A nanobody against a chlorophyte serine/threonine protein kinase

This site posed a problem of mixed chemistry. Aromatic and aliphatic side chains from helices and strands lay beside charged residues and exposed backbone, so a binder had to cover nonpolar surface without stranding polar groups. The target was a non-specific serine/threonine protein kinase from core chlorophytes, possibly a single domain of it, and the binder was a nanobody (VHH). All structures and binding effects described here came from prediction, with no laboratory test behind them.

Target: MVKQRMGSVDVAGEVACLRERVVGLRLANLYDLNSKTYVLKLAKSGSEGEKVFLLLESGSRLHTVQVIRDKPDAPSNFCLKLRKHLRTRRLEGVRQLGVDRVVDFTFGAGDTAYHLILEMYAQM

Starting binder: DVQLVESGGGLVQPGGSLRLSCAASESTFSRTAYAWYRQGPGEQRELVAVISTGKMILYADSVKGRFTISRDNAKNMVYLLMSNLRPEDTAVYYCNRLSGEPWGQGTQVTVSS

Here is the predicted structure of the unmutated complex.
Amino acid sequence: MVKQRMGSVDVAGEVACLRERVVGLRLANLYDLNSKTYVLKLAKSGSEGEKVFLLLESGSRLHTVQVIRDKPDAPSNFCLKLRKHLRTRRLEGVRQLGVDRVVDFTFGAGDTAYHLILEMYAQM
Amino acid sequence: DVQLVESGGGLVQPGGSLRLSCAASESTFSRTAYAWYRQGPGEQRELVAVISTGKMILYADSVKGRFTISRDNAKNMVYLLMSNLRPEDTAVYYCNRLSGEPWGQGTQVTVSS
């Protein structure tokens, strides 16, 4: 039986696992699958070596996937904006914010860093 | 034609709070992502926050933890709640659909003792 909606403890466990797997990788690309679902393509700097696809579904779940399915023909303006500011930046951190089911992905360091916030609570 | 009207700016002391509003006159509001930008004196316009149609949000590091972007699809409104304001937050704030042009008049925020 697979739980479809992650609780706060489930989020904490996933964030801990992801931190070891993805912190230090750079954002190679970002895809939106629909208005609530995005996939981050993360890779080692300057290499086509190991890649990690991280699925972010607002209001629901966060986990790695092996492939990108059902990708639309063209990215949304939101996706394009995120690519403009985040692509090639190093993922410096992944953390859950407080007791909320909210995850902060920190891209870049210093005054040019950006925080991508995923909220995984409430009905979809 | 789309019109975005910013409001809610003003003069506030350091540490204070303001809520900016962006009224959007478009039927596609619920399917459109919005952003707040700001431009300080003699500076280039910079991205502050972006809100998707879902619950994905992007913040610049300089405002993370102090500013909250939100939206109300029933009222076609986008908000920026600014707290713990600092003098360096002084700027004209603009709401935009991520297209970049045309820009509205913006709303002035001045943080000064």

Residues are numbered sequentially along each chain, without an antibody numbering scheme. Changes were always made in the binder, and each round was built on and compared with the best design so far.

Round 1. T53Q/L58I altered the binder's CDR2, where T53 grazed target S35 and L58 lay against target L82, L86, Y114 and L116. The result was predicted to be a looser binder and was dropped. Q53 packed on S35, but I58 no longer reached L86. Binder M56 also lost target F78 and L118, and framework Y37 lost its hydrogen bond to target K81. Isoleucine, branching nearer the backbone, may have fitted this hydrophobic patch less well.

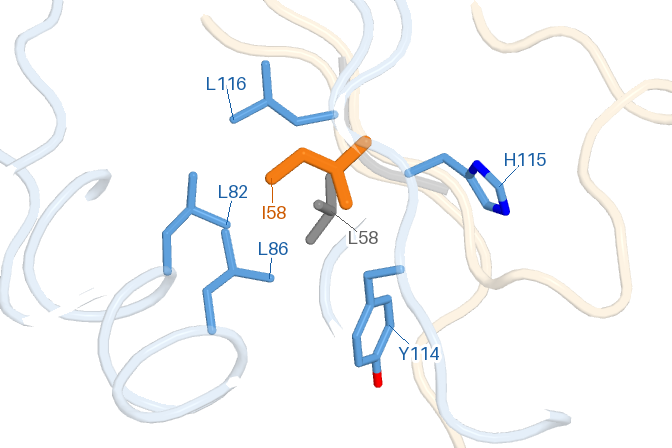
L58I among target L82, L86, Y114 and L116, with the old side chain gray, the new one orange and target residues blue. Each close-up shows one of several predicted models, with close polar atoms joined by dashes; the description keeps to bonds found in a majority of the models.

Round 2. I57G/L58T/L98I replaced I57, whose backbone paired with that of target I117, L58 on its hydrophobic patch, and CDR3 L98, which touched target N77, F78 and K81. By the model's reckoning the variant was a far weaker binder, and it was set aside. No reliable pose emerged. Glycine could have loosened the paired strand while threonine covered less nonpolar surface.

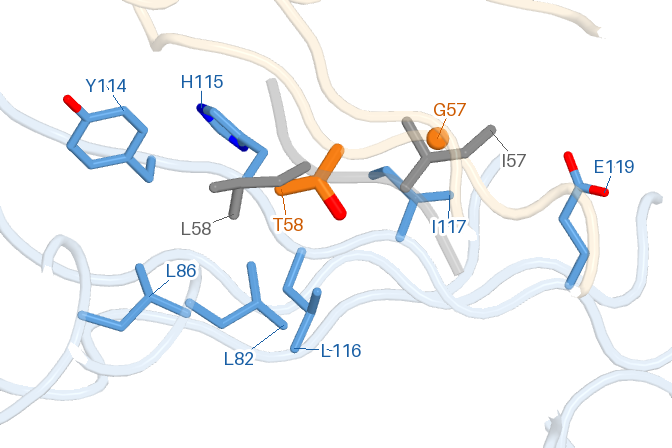
L58T and I57G overlaid on the earlier design's pose, near target L82, L86, Y114 and I117.

Round 3. M56L/I57L changed M56, which nestled among target Y38, F78, L116 and L118, and its backbone-paired neighbour I57. The pair was predicted to strengthen binding and became the best design so far. L56 kept the methionine's partners, while L57 kept the backbone bond and added packing on target I117. Binder T53 gained a hydrogen bond to the backbone of target S35, and binder K55 engaged target S58. The leucines together probably seated CDR2 more snugly.

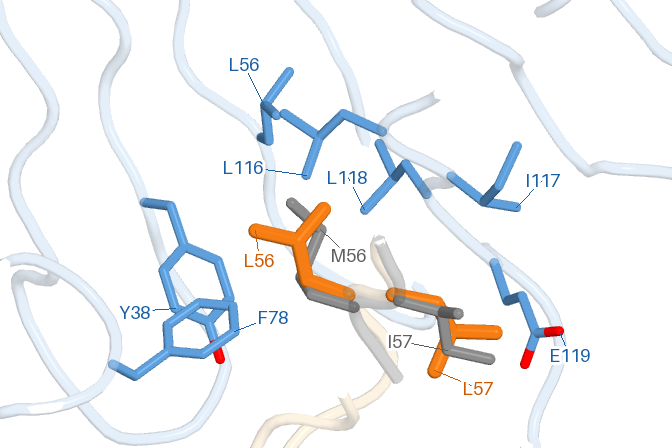
M56L and I57L beside target Y38, F78, L116, I117 and L118.

Round 4. V50F/L57Q exchanged CDR2 V50, which rested on target F78, and L57, which lay on target I117. With these changes, predicted affinity fell steeply, and neither was kept. F50 met target K81 and H85 instead of F78, and the bond from binder Y37 to K81 disappeared. Q57 retained the backbone pairing but traded I117 packing for a hydrogen bond to target E119. The phenyl ring may have been too large for valine's space.

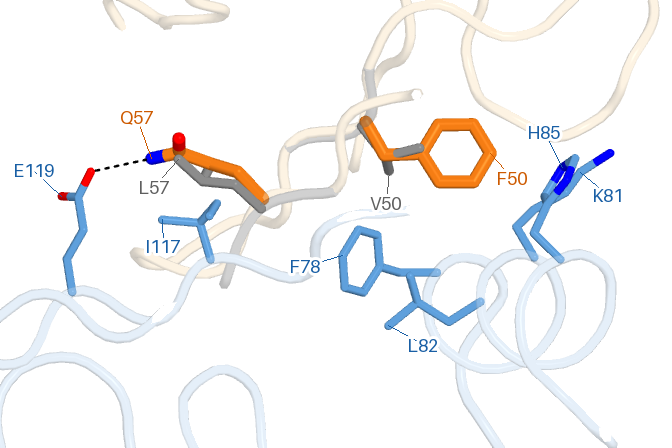
L57Q and V50F with target F78, K81, H85, I117 and E119.

Round 5. T32Y/L57I/L98G involved CDR1 T32, which had no consistent contact, L57 on target I117, and L98 on target F78 and K81. The modelled binder was a much looser one and was discarded. It adopted a different pose, with Y32 on target R21, G98 brushing target E14 and C17, and I57 out of steady contact. These contacts did not reveal which change had displaced it.

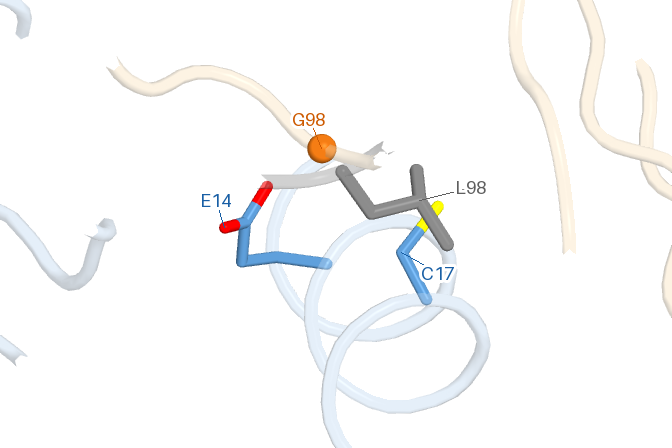
L98G near target E14 and C17, with the previous binder overlaid on the variant's pose.

Round 6. G54S/L56E/Y59F changed G54, lightly touching target S35 and S58, L56 in the pocket by target Y38 and F78, and Y59, which paired with the backbone of target H115 and packed on I117. The model judged the variant far weaker, and it went no further. Its placement was uncertain. Burying a carboxylate in the nonpolar pocket was a plausible cost, though this change was not isolated.

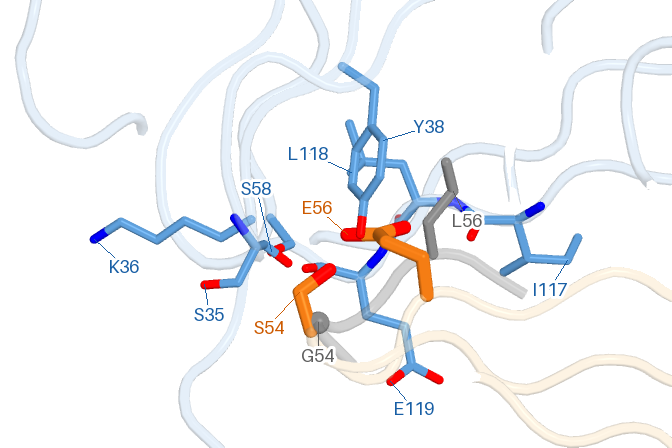
L56E and G54S overlaid on the earlier design's pose, near target S35, Y38, S58 and L118.

Round 7. A33S/T53S/L57I replaced CDR1 A33 on target F78, T53 with its bond to the target S35 backbone, and L57 on target I117. The set was predicted to weaken binding greatly and was not retained. S33 still touched F78, but S53 lost the hydrogen bond, I57 kept only its backbone pairing, and binder K55 lost packing on target S58 and E119. Several small losses along CDR2 may have added up.

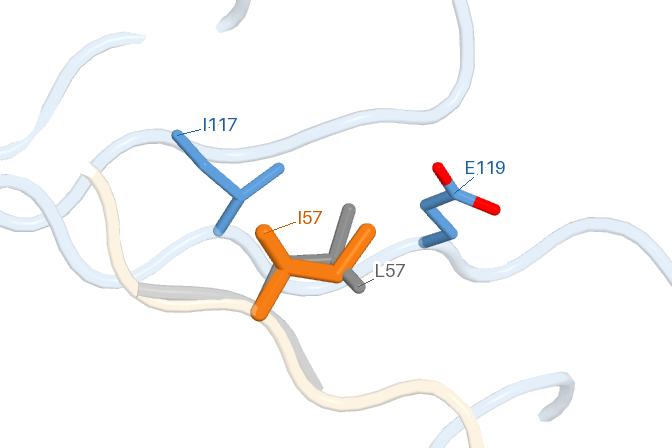
L57I next to target I117 and E119.

Round 8. L56F/L57E/L98V altered L56 in its hydrophobic pocket, L57 over target I117, and L98 against target F78 and K81. Expected affinity dropped sharply, so the best design so far stood. The model could not settle on a pose. Glutamate at 57 might have been repelled by nearby target E119, but the other changes could also have contributed.

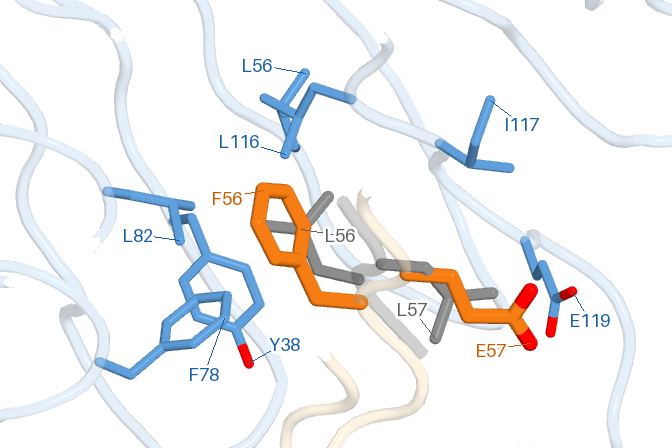
L56F and L57E overlaid on the earlier design's pose, near target Y38, F78, I117 and E119.

Round 9. G54D/L58S/L98M changed G54 beside target S35 and S58, L58 on target L82, L86, Y114 and L116, and L98 on target F78 and K81. This gave a far looser binder in the prediction and was abandoned. No dependable complex was obtained. As in round 2, a small polar residue at 58 would probably have left the hydrophobic patch poorly covered.

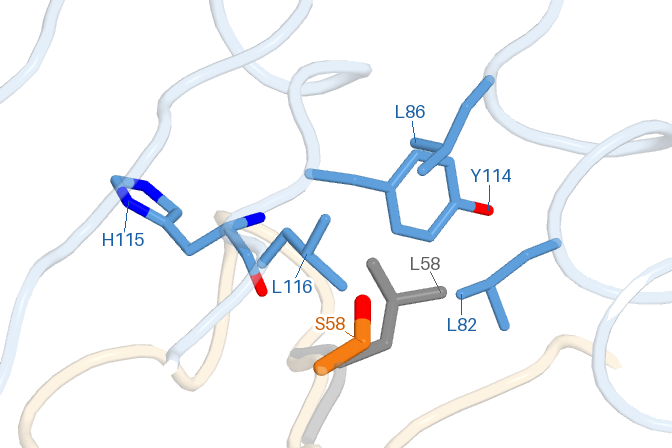
L58S overlaid on the earlier design's pose, near target L82, L86, Y114 and L116.

Round 10. S52I/K55I/L58F replaced S52 on target F78, K55 along target S58, E119, Y121 and Q123, and L58 on its patch. By the model's estimate the variant was much weaker, and it was rejected. I52 added target Y38, I55 lost Q123 and the hydrogen bond to S58, and F58 lost target L116. Binder V50 and L56 both came off F78, and Y37 lost its bond to target K81. The added bulk likely pushed the surfaces out of register.

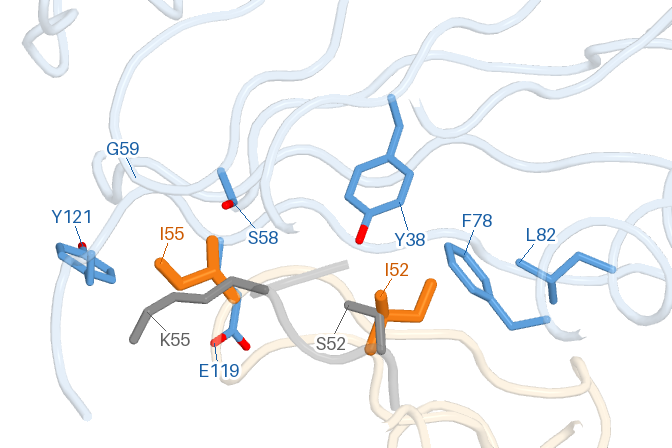
K55I and S52I with target Y38, S58, F78, E119 and Y121.

Round 11. T32Y/L98G/G100K changed T32 and CDR3 G100, neither in steady contact, and L98 on target F78 and K81. The combination was predicted to strengthen binding and became the best design so far. Y32 packed on target N77, G98 only skimmed K81, and K100 found no regular partner. The backbone of binder A33 bonded to N77, binder A35 met K81, and framework L47 reached target Y114. Removing the leucine may have let CDR1 approach the helix. Round 5 had shared T32Y/L98G, so the effect of that pair evidently depended on the accompanying change.

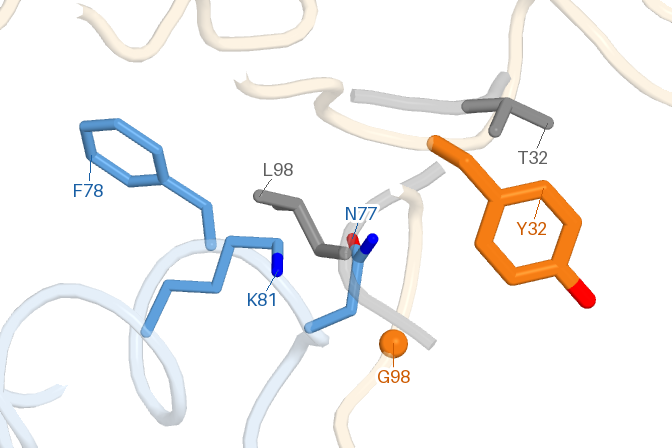
L98G and T32Y beside target N77, F78 and K81.

Round 12. I51R/L56Y/L57F altered I51, in faint contact with target F78, the pocket residue L56, and L57, backbone-paired with target I117. Computed affinity fell a long way, and the changes were dropped. No trustworthy pose remained. Position 51 normally faces into a nanobody's core, so arginine might have disturbed CDR2, and the new rings could have crowded the interface.

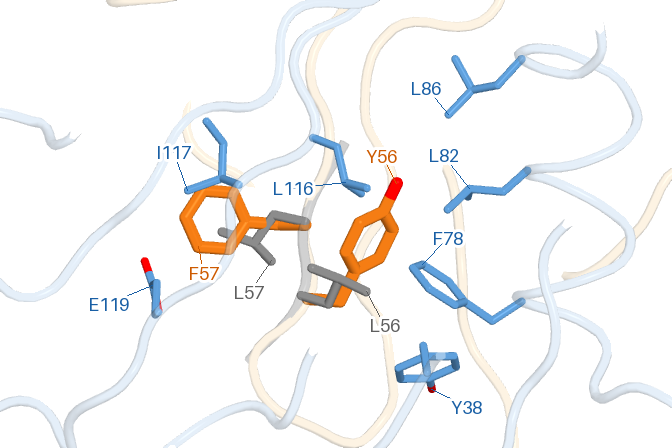
L56Y and L57F overlaid on the earlier design's pose, near target Y38, F78, L116 and I117.

Round 13. G54D/Y59N/R97Y replaced G54 near target S35 and S58, Y59 on target H115 and I117, and CDR3 R97, whose backbone bonded to target N77 and K81. The predicted binder was far looser and was not pursued. It could not be placed with confidence. Every variant that replaced G54 had fared this way, hinting that the turn needed glycine, although other changes were always present.

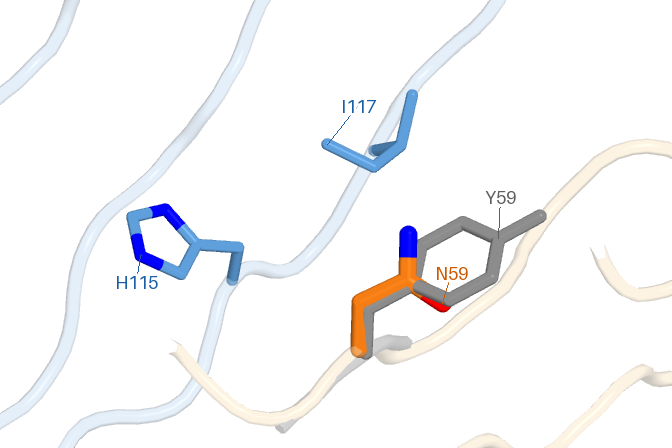
Y59N beside target H115 and I117.

Round 14. L56M/L57I restored the starting residues where binder L56 touched target Y38, L56, F78, L116 and L118 and binder L57 paired with target I117. The model rated the variant about as good a binder, and the leucines stayed. M56 and I57 kept those contacts. Binder K55 lost its bond to target S58, while framework K64 was no longer near the like charge of target R95, possibly an even trade. The advantage seen in round 3 thus seemed to depend on the rest of the binder.

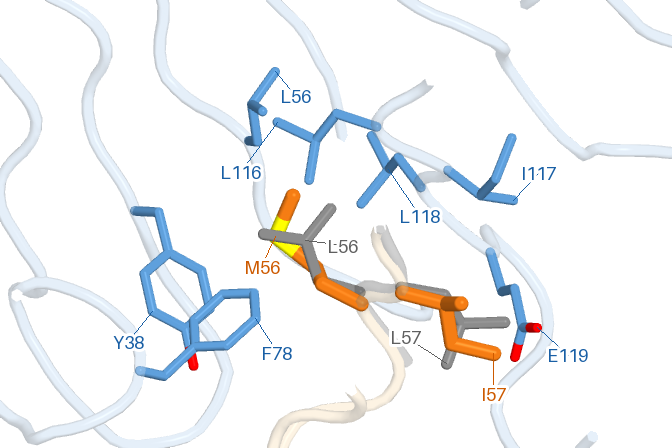
L56M and L57I among target Y38, L56, F78, L116, I117 and L118.

Round 15. T53V/N96Y changed two hydrogen-bonding residues, T53 at the backbone of target S35 and CDR3 N96 at target K81. They were predicted to weaken binding and were left behind. V53 merely packed on S35, and Y96 hardly reached K81. Valine matches threonine's shape but lacks its hydroxyl, and the lost hydrogen bonds were the likely cost.

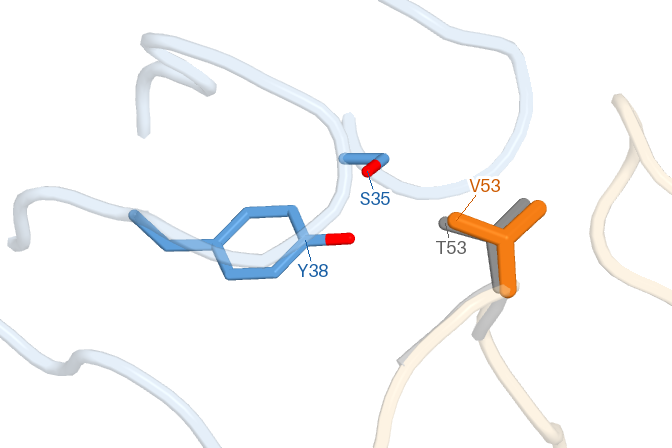
T53V near target S35 and Y38.

Round 16. Y59L/G98Q replaced Y59, on target H115 and I117, and G98, in glancing contact with target K81. Predicted affinity fell, and the best design so far was unchanged. L59 kept the backbone bond to H115 but lost the I117 packing, while Q98 still only grazed K81. Either the lost packing or the return of a side chain at 98 could have been responsible.

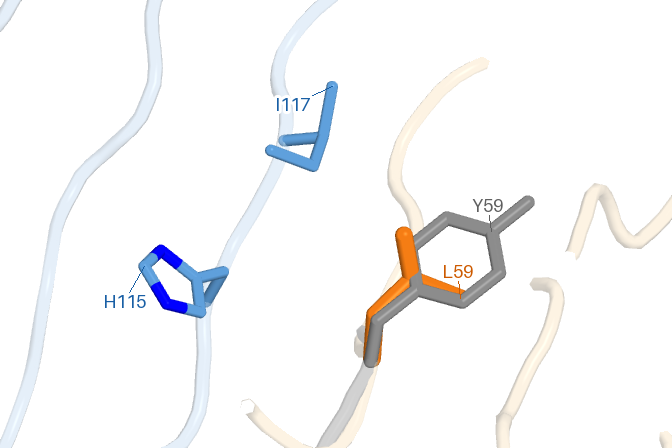
Y59L beside target H115 and I117.

Round 17. L56F/Y59T again changed the pocket leucine and the tyrosine over target I117. The modelled binder was about as tight as the best design so far, which was retained. F56 gained target K36 and S58 but lost L116. T59 kept the H115 backbone bond, and binder L57 took over the I117 packing, perhaps compensating for the missing tyrosine. Binder G54 replaced K55 in bonding to S58, and binder T53 lost its bond to target S35. Neither phenylalanine at 56 nor removal of the ring at 59 was therefore necessarily harmful.

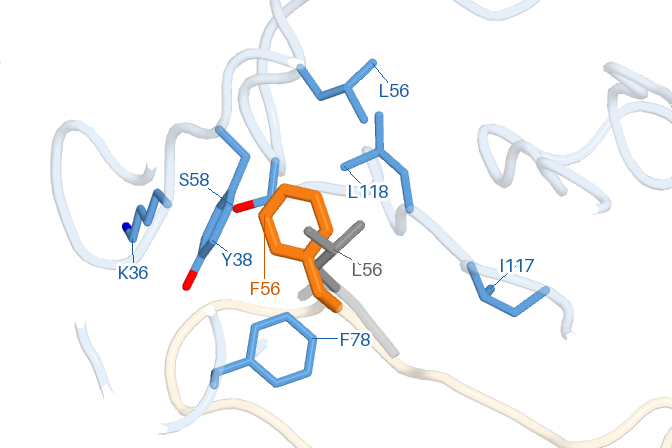
L56F among target K36, Y38, L56, S58, F78 and L118.

Round 18. Y32N/L56M/S99G altered Y32 on target N77, L56 in the pocket, and CDR3 S99, which had no steady partner. The variant was weaker by the model's reckoning and was not adopted. N32 hydrogen-bonded to N77, M56 lost target L56, and G99 brushed target K81 and K84. Binder N96 lost its bond to K81, and binder R97 its bond to N77. Since round 14 had tolerated L56M, changes at 32 or 99 more likely unsettled these bonds.

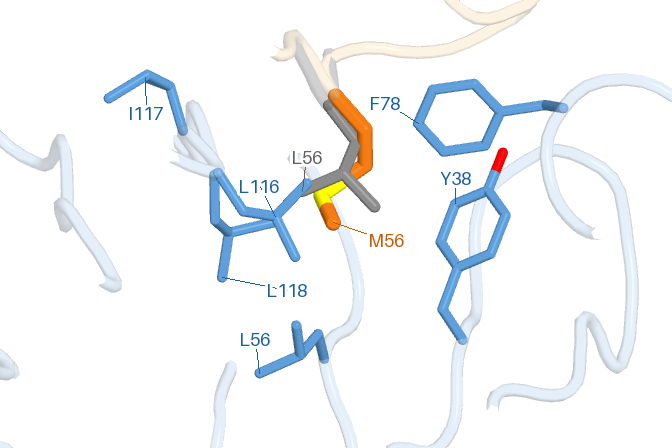
L56M among target Y38, L56, F78, L116 and L118.

Round 19. R31T/K100R changed CDR1 R31 and CDR3 K100, neither of which held a steady contact. The pair was predicted to leave binding about the same and was not carried forward. The new residues also stayed clear of the target, which probably explained the indifference, although the backbone of binder R97 lost its bond to target K81.

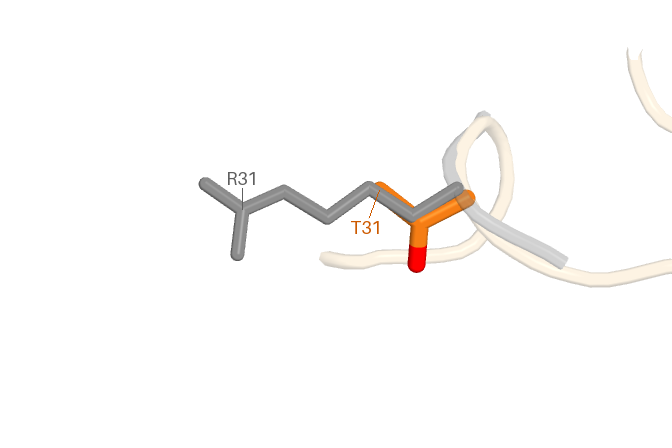
R31T, with no target residue close enough to be drawn.

The best design overall was that of round 11, carrying T32Y/M56L/I57L/L98G/G100K. It was predicted to bind far better than the start, with a confidently modelled interface.

Final binder: DVQLVESGGGLVQPGGSLRLSCAASESTFSRYAYAWYRQGPGEQRELVAVISTGKLLLYADSVKGRFTISRDNAKNMVYLLMSNLRPEDTAVYYCNRGSKEPWGQGTQVTVSS

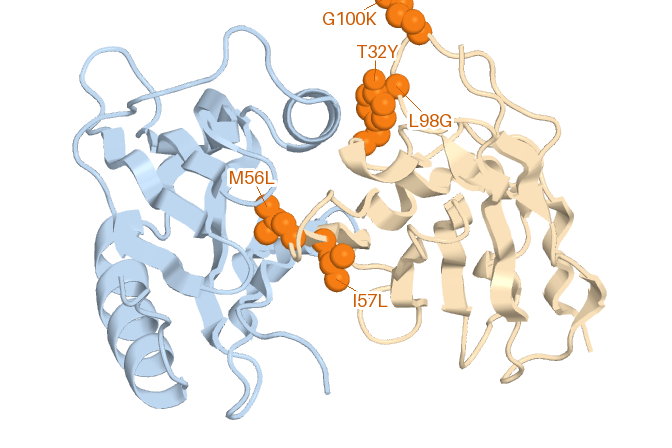
The final complex, with the target pale blue, the binder pale orange and side chains that differ from the start shown as orange spheres.

The predictions favored a CDR2 running along the target's strand, with the backbones of binder 55, 57, 59 and 61 paired to target E119, I117, H115 and A113. Framework K64 supplemented this with a salt bridge to target D104. Binder 56 suited a hydrophobic residue among target Y38, F78 and L118, with leucine, methionine and phenylalanine all workable. Binder 58 did best as leucine against target L82, L86, Y114 and L116. Leucine served at 57, where isoleucine was tolerated in one setting, and tyrosine at 59, where threonine passed alongside F56.

Around target F78, the predictions favored compact residues, namely binder A33, V50 and S52. They also favored T53 and G54 in the turn by target S35, and Y32 with G98 near target N77 and K81, where binder N96 and the R97 backbone supplied hydrogen bonds. Binder 31 and 100 appeared to have some freedom.

The modelled results argued against acidic residues at 54, 56 or 57, small polar residues at 58, extra bulk at 50 to 52, and giving up the hydrogen bonds at 53 and 96. Every round combined changes, so these preferences remain inferences about individual positions.